# Substitutions in a helical minibinder against YbeY

The starting design was a 94-residue minibinder that laid its first and third helices against endoribonuclease YbeY from Actinomycetota. All structures and binding effects described here came from computation, not measurement.

Target sequence: MTIEITNRSGQLVPSDKCLSLLTYAYGKLELHPDCDLNLTFIDDKEMQELHIKWMDLPGSTDVLSFPMDMPESGDDPVTLGDIVISPRFAEDQATKAGHSINHEIFILATHGLLHILGYDHEDIEDEGVMFALQETIVSEWEEMQ

Starting design: SLIEEEKRLLDEYRAFSRAAFRRGPLTPEDLAQYRAYLAQIQDVERRLRAEHERHVREGRPGSAEGARIVARLGRYVEFAQGYIALIEATLAAQ

Predicted complex (target, then binder):
Amino acid sequence: MTIEITNRSGQLVPSDKCLSLLTYAYGKLELHPDCDLNLTFIDDKEMQELHIKWMDLPGSTDVLSFPMDMPESGDDPVTLGDIVISPRFAEDQATKAGHSINHEIFILATHGLLHILGYDHEDIEDEGVMFALQETIVSEWEEMQ
Amino acid sequence: SLIEEEKRLLDEYRAFSRAAFRRGPLTPEDLAQYRAYLAQIQDVERRLRAEHERHVREGRPGSAEGARIVARLGRYVEFAQGYIALIEATLAAQ
Repeated sequence: MTIEITNRSGQLVPSDKCLSLLTYAYGKLELHPDCDLNLTFIDDKEMQELHIKWMDLPGSTDVLSFPMDMPESGDDPVTLGDIVISPRFAEDQATKAGHSINHEIFILATHGLLHILGYDHEDIEDEGVMFALQETIVSEWEEMQ
Repeated sequence: SLIEEEKRLLDEYRAFSRAAFRRGPLTPEDLAQYRAYLAQIQDVERRLRAEHERHVREGRPGSAEGARIVARLGRYVEFAQGYIALIEATLAAQ
């Protein structure tokens, strides 16, 4: 029962640190440690195909997530789903924001997990709660590094 | 009953999905199975929604529980649709 991280993007990505971050997020979010999660880094070409297929939109994006199940309680070990990140697109966004690419990836991985858990609904208030929680998880984890 | 059918179908889908996830790379056979489950879940959701709407019109008790069950099925429809798209995109990229 694990967090599985796969890199087929052709770029260097901080896989070990993402594993550490998502493990921290599990505890913070009171998830069962045996919940399964995949995080996959893909190249921009594959992300463009996925973006068209799932969103019916051309171009690329930085992260997509695919929920498979939702835990009913913290005692419920489920298969959460898949998070897919384009590190190429994340690099472009990090450059525009003045952040490191690794920091951007940490934000995106946490964002993907929160989306799988249903924190991201269409309501603006829900978005604010999700972003605040995302920031808390990433900043607390980064302070421990 | 339709509720019992819903429970059995979701239990089967979740077990399939967890097993496929743990086995490793998803295959065209897994894609076919996801599509079969999606069709079944969509059929049950449609029938449960119709039953729930009838109960609401008739003022029967338990409509909050019915709404919750229908909403949960809608989420699993979306989950299955997402995985179909993911598998299709992954296979196309190979």

On binder helix 1, F21 lay across target D36, L37, N38, M68, T79 and G81, flanked by salt bridges from binder R14 to target D69 and from binder R22 to target D36. On helix 3, binder Y76, F79 and Y83 engaged the target stretch from F66 to M70, while the end of the helix ran along a target helix bearing E46, L50, K53 and W54. This design was the first parent sequence, and only a variant predicted to bind better could replace it.

## F79L+A85I+A93R

F79L+A85I+A93R amounted to a predicted downgrade to binding. Binder F79 had covered target P67 through M70, whereas leucine met F66, M68 and D82. Binder I85 left target W54 for E49, L50 and K53, and binder R93 traded contact with target E46 for a salt bridge to D43. The binder shifted, gaining a salt bridge from its R22 to target E4 but losing that from its R14 to target D69. No single substitution could be blamed.

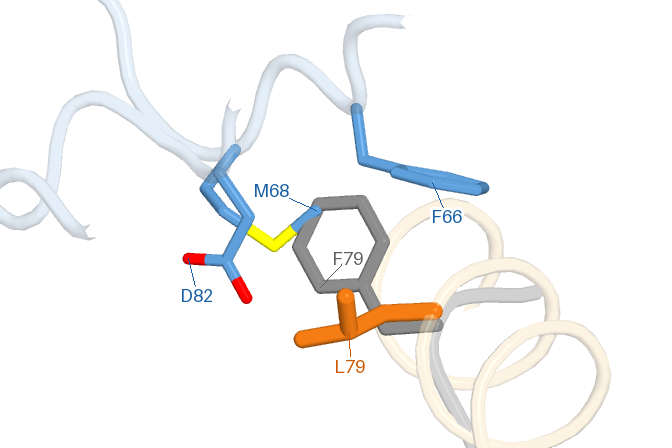
F79L is shown near target F66, M68 and D82, with the old binder laid onto the new pose, the old side chain gray, the new one orange and target residues blue. Only one of the repeated predictions is pictured each time, with dashes for its possible hydrogen bonds; the description keeps to bonds found in a majority of the models.

## E78R+E88D+A89K

The predicted effect of E78R+E88D+A89K on binding was strongly unfavorable. Binder E78 had grazed target W54, while binder E88 and A89 had rested against target K53 and L50, respectively. The variant could not be placed reliably. A long, charged lysine may have fitted poorly where a methyl group had met a hydrophobic leucine.

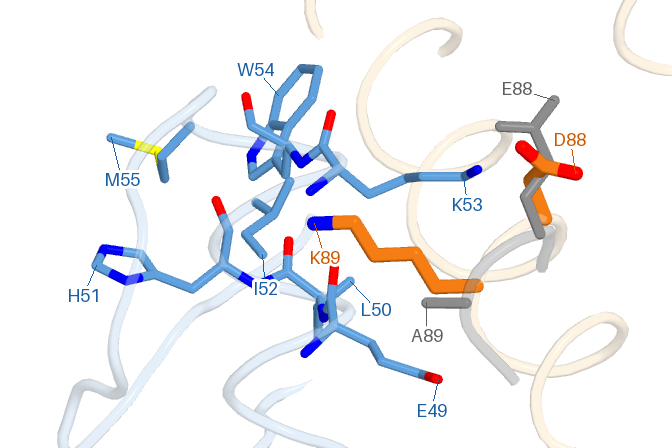
A89K and E88D are overlaid on the earlier pose, near target E49, L50, K53 and W54.

## R18M+F21I+L86P

When R18M+F21I+L86P was introduced, predicted binding weakened sharply. Binder R18 had hydrogen-bonded to the backbone of target P77, binder F21 had covered the patch around target N38, and binder L86 had touched target L50, F66 and D82. No dependable pose emerged. Proline lacks the amide hydrogen a helix needs, so distortion of helix 3 was one plausible cause.

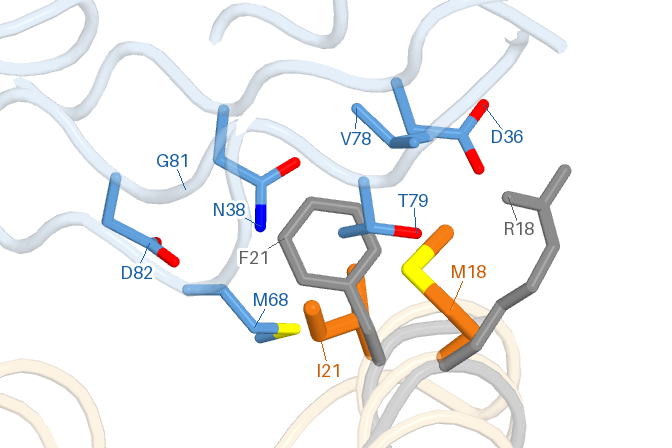
F21I and R18M are laid onto the earlier pose beside target D36, N38, M68 and T79.

## S17V+R18L+Q81W

Set against the parent sequence, S17V+R18L+Q81W was far inferior in predicted binding. The three polar binder residues had contacted target M68, the P77 backbone and W54, respectively. Leucine could not keep arginine's side-chain hydrogen bond, and valine and tryptophan added bulk at existing contacts. Either might have mattered, but the variant's placement was too uncertain to tell.

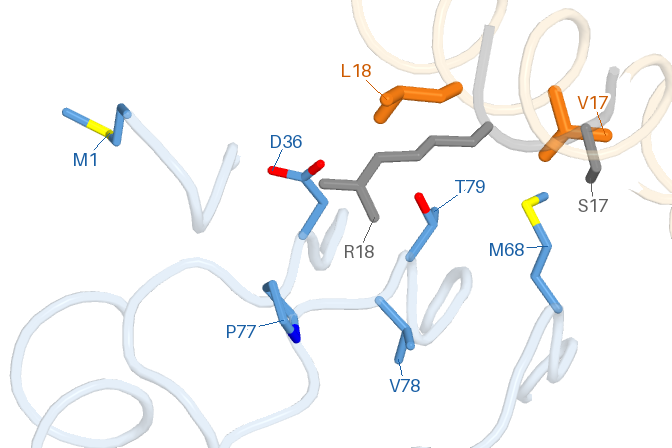
R18L and S17V appear with target D36, M68, P77 and T79.

## R18T+R22Y+A85L

Modeling suggested that, upon R18T+R22Y+A85L, the binder lost much of its affinity. The two arginines had supplied a hydrogen bond to the target P77 backbone and a salt bridge to target D36, and binder A85 had sat against target W54. Lost positive charge near an acidic surface, or crowding by leucine, were possible explanations, with no trustworthy pose to separate them.

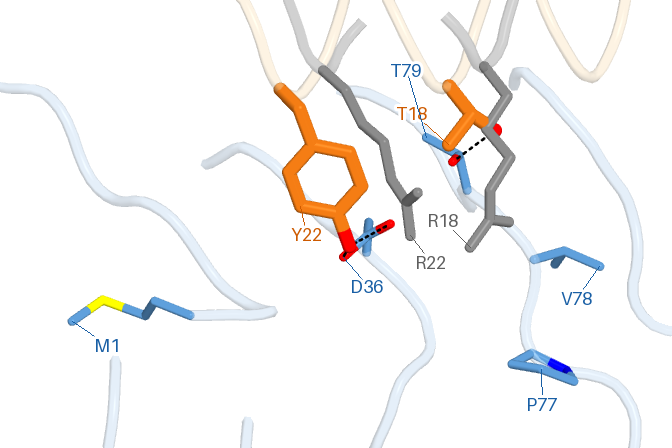
R18T and R22Y are drawn with target D36, P77, V78 and T79.

## G82E+A89S+A92V

G82E+A89S+A92V was a large downgrade to predicted binding. Binder G82 had lightly touched target W54 and F66, binder A89 had met target L50, and binder A92 had skimmed target E49. The new contacts could not be established. Replacing glycine with glutamate may have forced bulk and charge into a tight aromatic site.

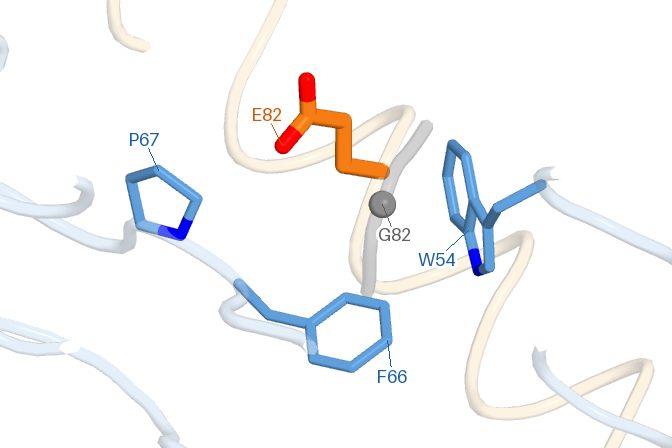
G82E is shown with target W54, F66 and P67.

## S17K+Y83W+L86R

For S17K+Y83W+L86R, the computed effect on binding was very unfavorable. Binder Y83 had nestled against target F66, M68 and D82, hydrogen-bonding to the backbones of F66 and D82 and to the D82 side chain. Tryptophan is larger and lacks that hydroxyl. The other substitutions put charges where binder S17 had met target M68 and binder L86 had met target L50 and F66. Any of these could explain why no convincing complex formed.

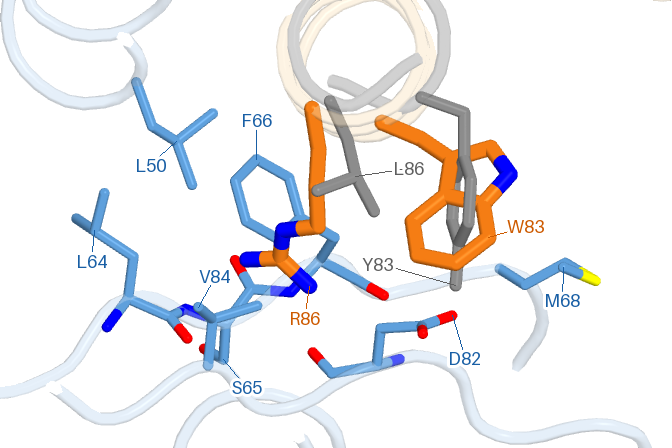
Y83W and L86R are superposed on the earlier pose near target L50, F66, M68 and D82.

## F21L+Y83W+A89I

With F21L+Y83W+A89I in the binder, predicted binding fell steeply. The design again removed the hydroxyl of binder Y83, while shrinking the side chain over target N38 and enlarging the one against target L50. Its pose was unresolved. The repeated loss cast suspicion on Y83W, although that substitution was not tested alone.

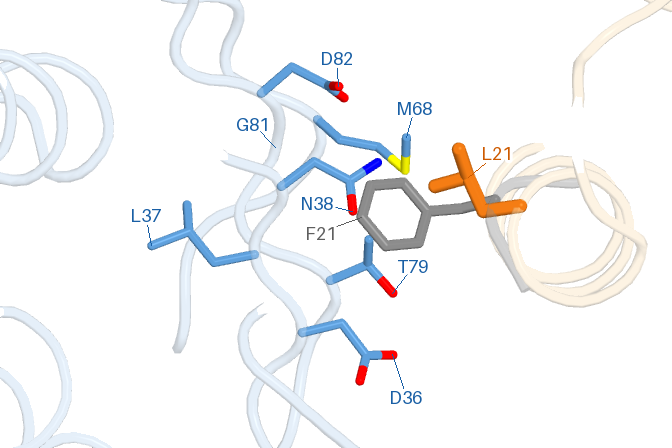
F21L is laid onto the earlier pose among target D36, L37, N38, M68 and T79.

## R14Y+F21L+Y34F

Compared with the parent sequence, R14Y+F21L+Y34F was predicted to bind far less well. Tyrosine could not reproduce the salt bridge from binder R14 to target D69, which may have contributed. Binder F21 had made broad contact around target N38, whereas binder Y34, on helix 2, had only brushed target M68. No reliable arrangement showed what their replacements did.

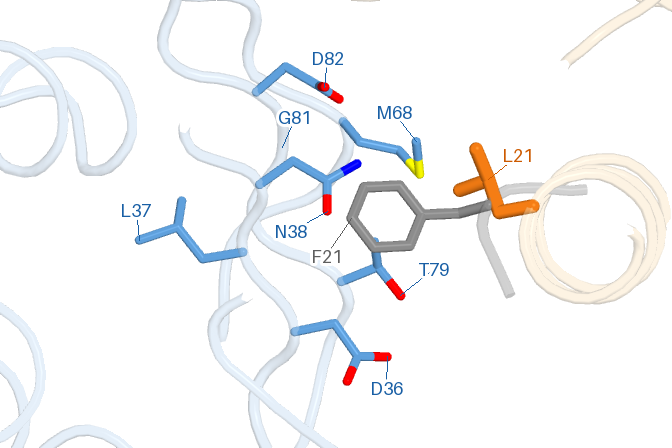
F21L is overlaid on the earlier pose with target N38, M68, T79 and G81.

## R14W+R18L+A92N

Modeling indicated a large loss of affinity upon R14W+R18L+A92N. Hydrophobic residues replaced the arginines that had bonded to target D69 and the P77 backbone, while binder A92 had scarcely reached target E49. The variant found no well-defined position, and the loss of those polar links from helix 1 was a reasonable, unproven explanation.

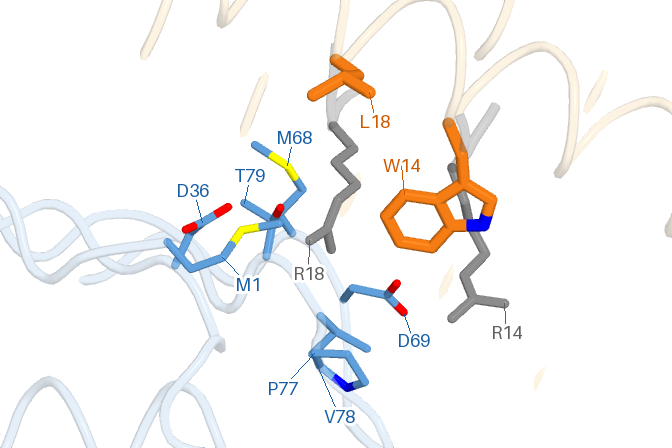
R14W and R18L are placed on the earlier pose beside target M68, D69, P77 and T79.

## Y34F+Y76F+F79Y

Y34F+Y76F+F79Y came out as a severe predicted downgrade to binding. Only hydroxyl groups changed: binder Y34 lost one near target M68, binder Y76 lost the one that had hydrogen-bonded to target D69, and binder F79 gained one by the target P67 to M70 stretch. The missing bond to target D69 was the likeliest cause, though no credible pose was available to check it.

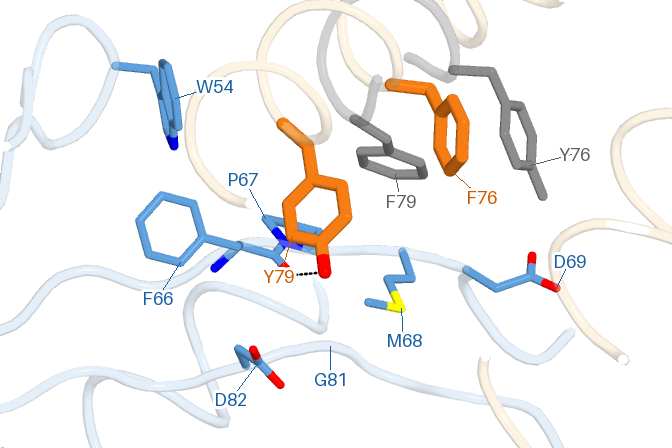
F79Y and Y76F appear near target F66, P67, M68 and D69.

## F79Y+G82Q+T90L

The modeled effect of F79Y+G82Q+T90L on binding was unfavorable. Binder Y79 kept target P67 and M68 but lost D69 and M70. Binder Q82 settled against target W54 as binder Q81 left it, and binder L90, like threonine, only grazed target R8 and E46. Elsewhere, binder Y34 closed on target M68 and binder R72 formed a salt bridge with target E72, while binder F21 lost target D36 and L37. The gains apparently did not cover the losses.

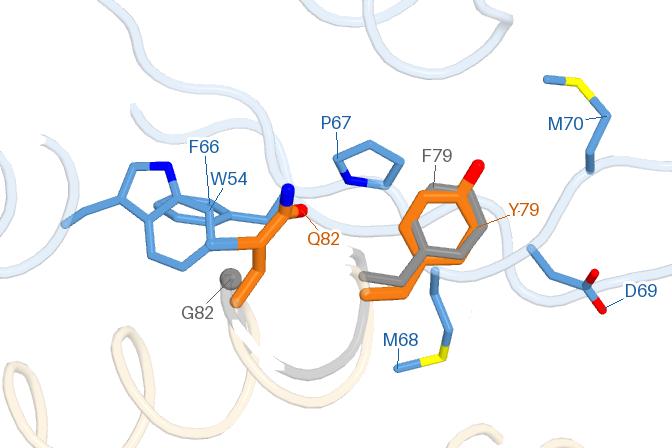
F79Y and G82Q are shown with target W54, P67, M68, D69 and M70.

## R14M+R18S+A89S

Once R14M+R18S+A89S was introduced, expected binding became much weaker. The arginines that had reached target D69 and P77 were gone, and a polar serine replaced the alanine against target L50. The complex could not be modeled with confidence. The result fitted a need for positive, hydrogen-bonding side chains on helix 1, without excluding a cost from A89S.

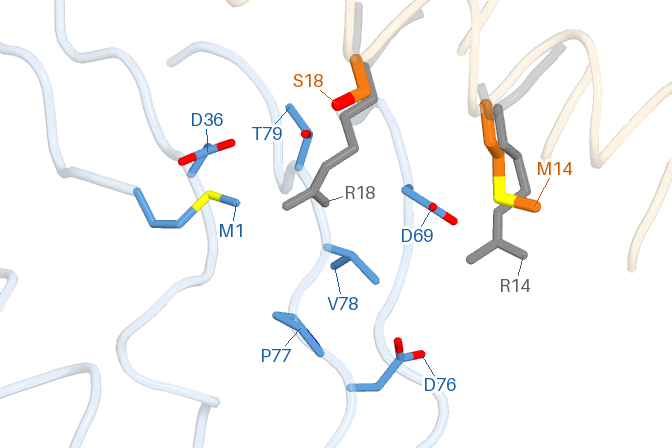
R14M and R18S are laid onto the earlier pose near target D36, D69, D76 and P77.

## F21V+E78F+Q81S

Beside the parent sequence, F21V+E78F+Q81S was about equal in predicted binding and was not kept. Binder V21 retained only target T79 from phenylalanine's broad patch. Binder F78 leaned on target W54, which glutamate had hardly reached, and binder S81 preserved glutamine's contact with the same ring. Either binder F21 mattered less than its contacts implied, or the new aromatic contact compensated.

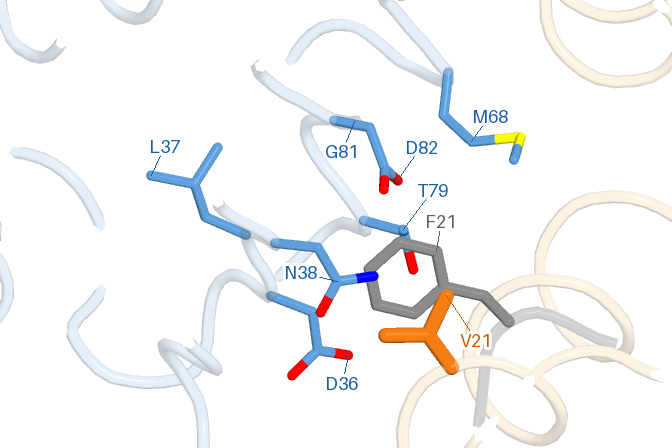
F21V is drawn with target D36, L37, N38, M68 and T79.

## Y34F+E45Y+F79Y

Modeling suggested that the binder gained affinity upon Y34F+E45Y+F79Y, and this design became the parent sequence. The contacts did not explain the gain. Binder F34 still only brushed target M68, position 45 on helix 2 made no stable target contact before or after, and binder Y79 kept target P67, M68 and D69 but lost M70.

This design differed from Y34F+Y76F+F79Y only in keeping binder Y76 and adding E45Y. The contrast supported a role for the Y76 hydroxyl, although E45Y could also have contributed.

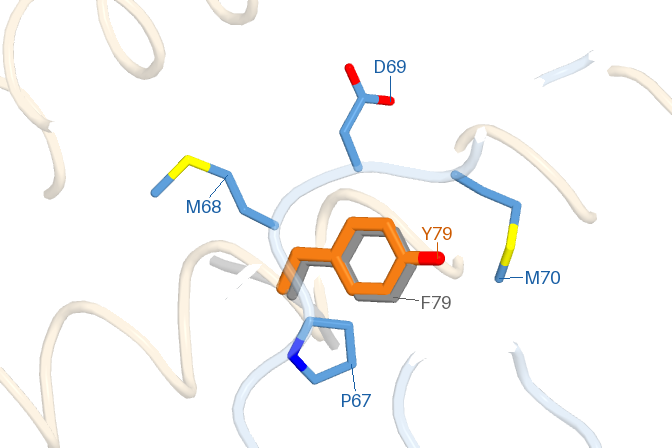
F79Y is shown beside target P67, M68, D69 and M70.

## F21Q+Y83M+T90H

F21Q+Y83M+T90H was a major downgrade in predicted binding from the new parent sequence. Binder Q21 exchanged broad packing for a hydrogen bond to target N38. Binder M83 lost tyrosine's hydrogen bonds and only just reached target D82, while binder H90 turned a glancing contact with target R8 and E46 into packing and hydrogen bonds. The pose moved, bringing binder Y13, R14 and Y76 onto target M68 and breaking the bond from binder R18 to target P77. Loss of binder Y83 was again a plausible cause.

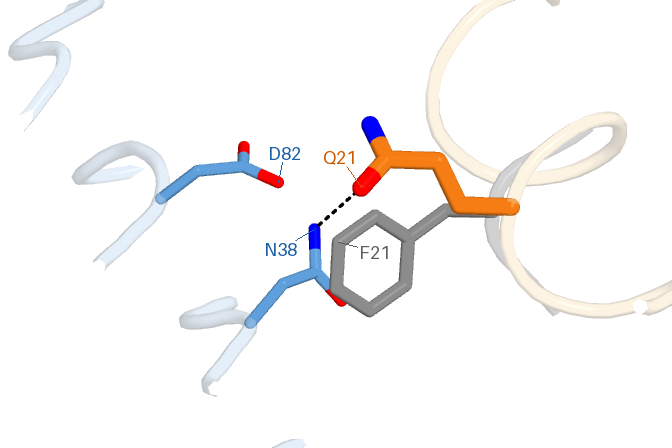
F21Q appears with target N38 and D82, with the old binder laid onto the new pose.

## E6Y+E78K+Y79F

The predicted effect of E6Y+E78K+Y79F on binding was favorable, and the design replaced the parent sequence. Binder E6 had made no lasting target contact, whereas tyrosine lay against target M68 and hydrogen-bonded to its backbone. Binder K78, like glutamate, only skimmed target W54, and the restored binder F79 regained target M70.

The pose shifted, so that binder K7 took over the salt bridge to target D69 from binder R14, and binder L10 met target M68 as binder S17 left it. The new tyrosine may have favored this placement, and removing two glutamates may have suited the acidic target, but neither effect was isolated.

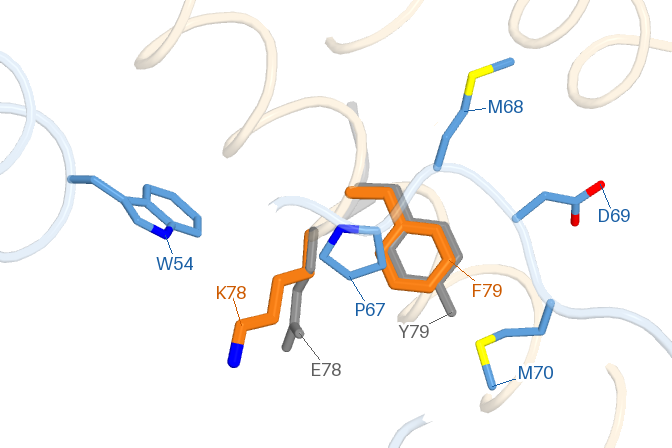
Y79F and E78K are shown with target W54, P67, M68, D69 and M70.

## The design carrying E6Y+Y34F+E45Y+E78K

The best design carried E6Y+Y34F+E45Y+E78K, with position 79 back to phenylalanine. It was predicted to bind far better than the start, through a confidently modeled interface.

Final sequence: SLIEEYKRLLDEYRAFSRAAFRRGPLTPEDLAQFRAYLAQIQDVYRRLRAEHERHVREGRPGSAEGARIVARLGRYVKFAQGYIALIEATLAAQ

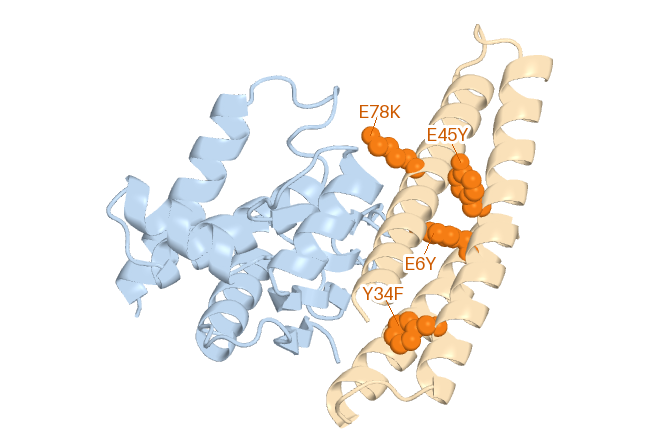
The whole final complex is shown with the target pale blue, the binder pale orange and side chains that differ from the start as orange spheres.

Helix 3 kept most of its partners, while helix 1 found new ones. Binder R14 now formed salt bridges with target D36 and D82 and hydrogen bonds with N38 and the G81 backbone. Binder D11 bonded to target T79, binder R18 to target N38 and binder R22 to target E4, while binder F21 rested on target R8.

## What this target wants from a binder

Because substitutions came in groups, preferences at single positions remained inferences. The predictions favored aromatic binder residues around target F66 to M70: tyrosine at 83 for hydrogen bonds to target F66 and D82, tyrosine at 76 for target D69, and tyrosine at 6 for target M68. Binder position 79 accepted phenylalanine or tyrosine, with phenylalanine also reaching target M70. The favored design had positive side chains at binder 7, 14, 18 and 22 facing acidic and polar target residues. Along the target helix it kept leucine at binder 86 and small residues at 82, 85 and 89.

The predictions disfavored designs that replaced binder Y76 or Y83, removed the interface arginines of helix 1, enlarged positions 82, 85 or 89, or put proline or arginine at 86.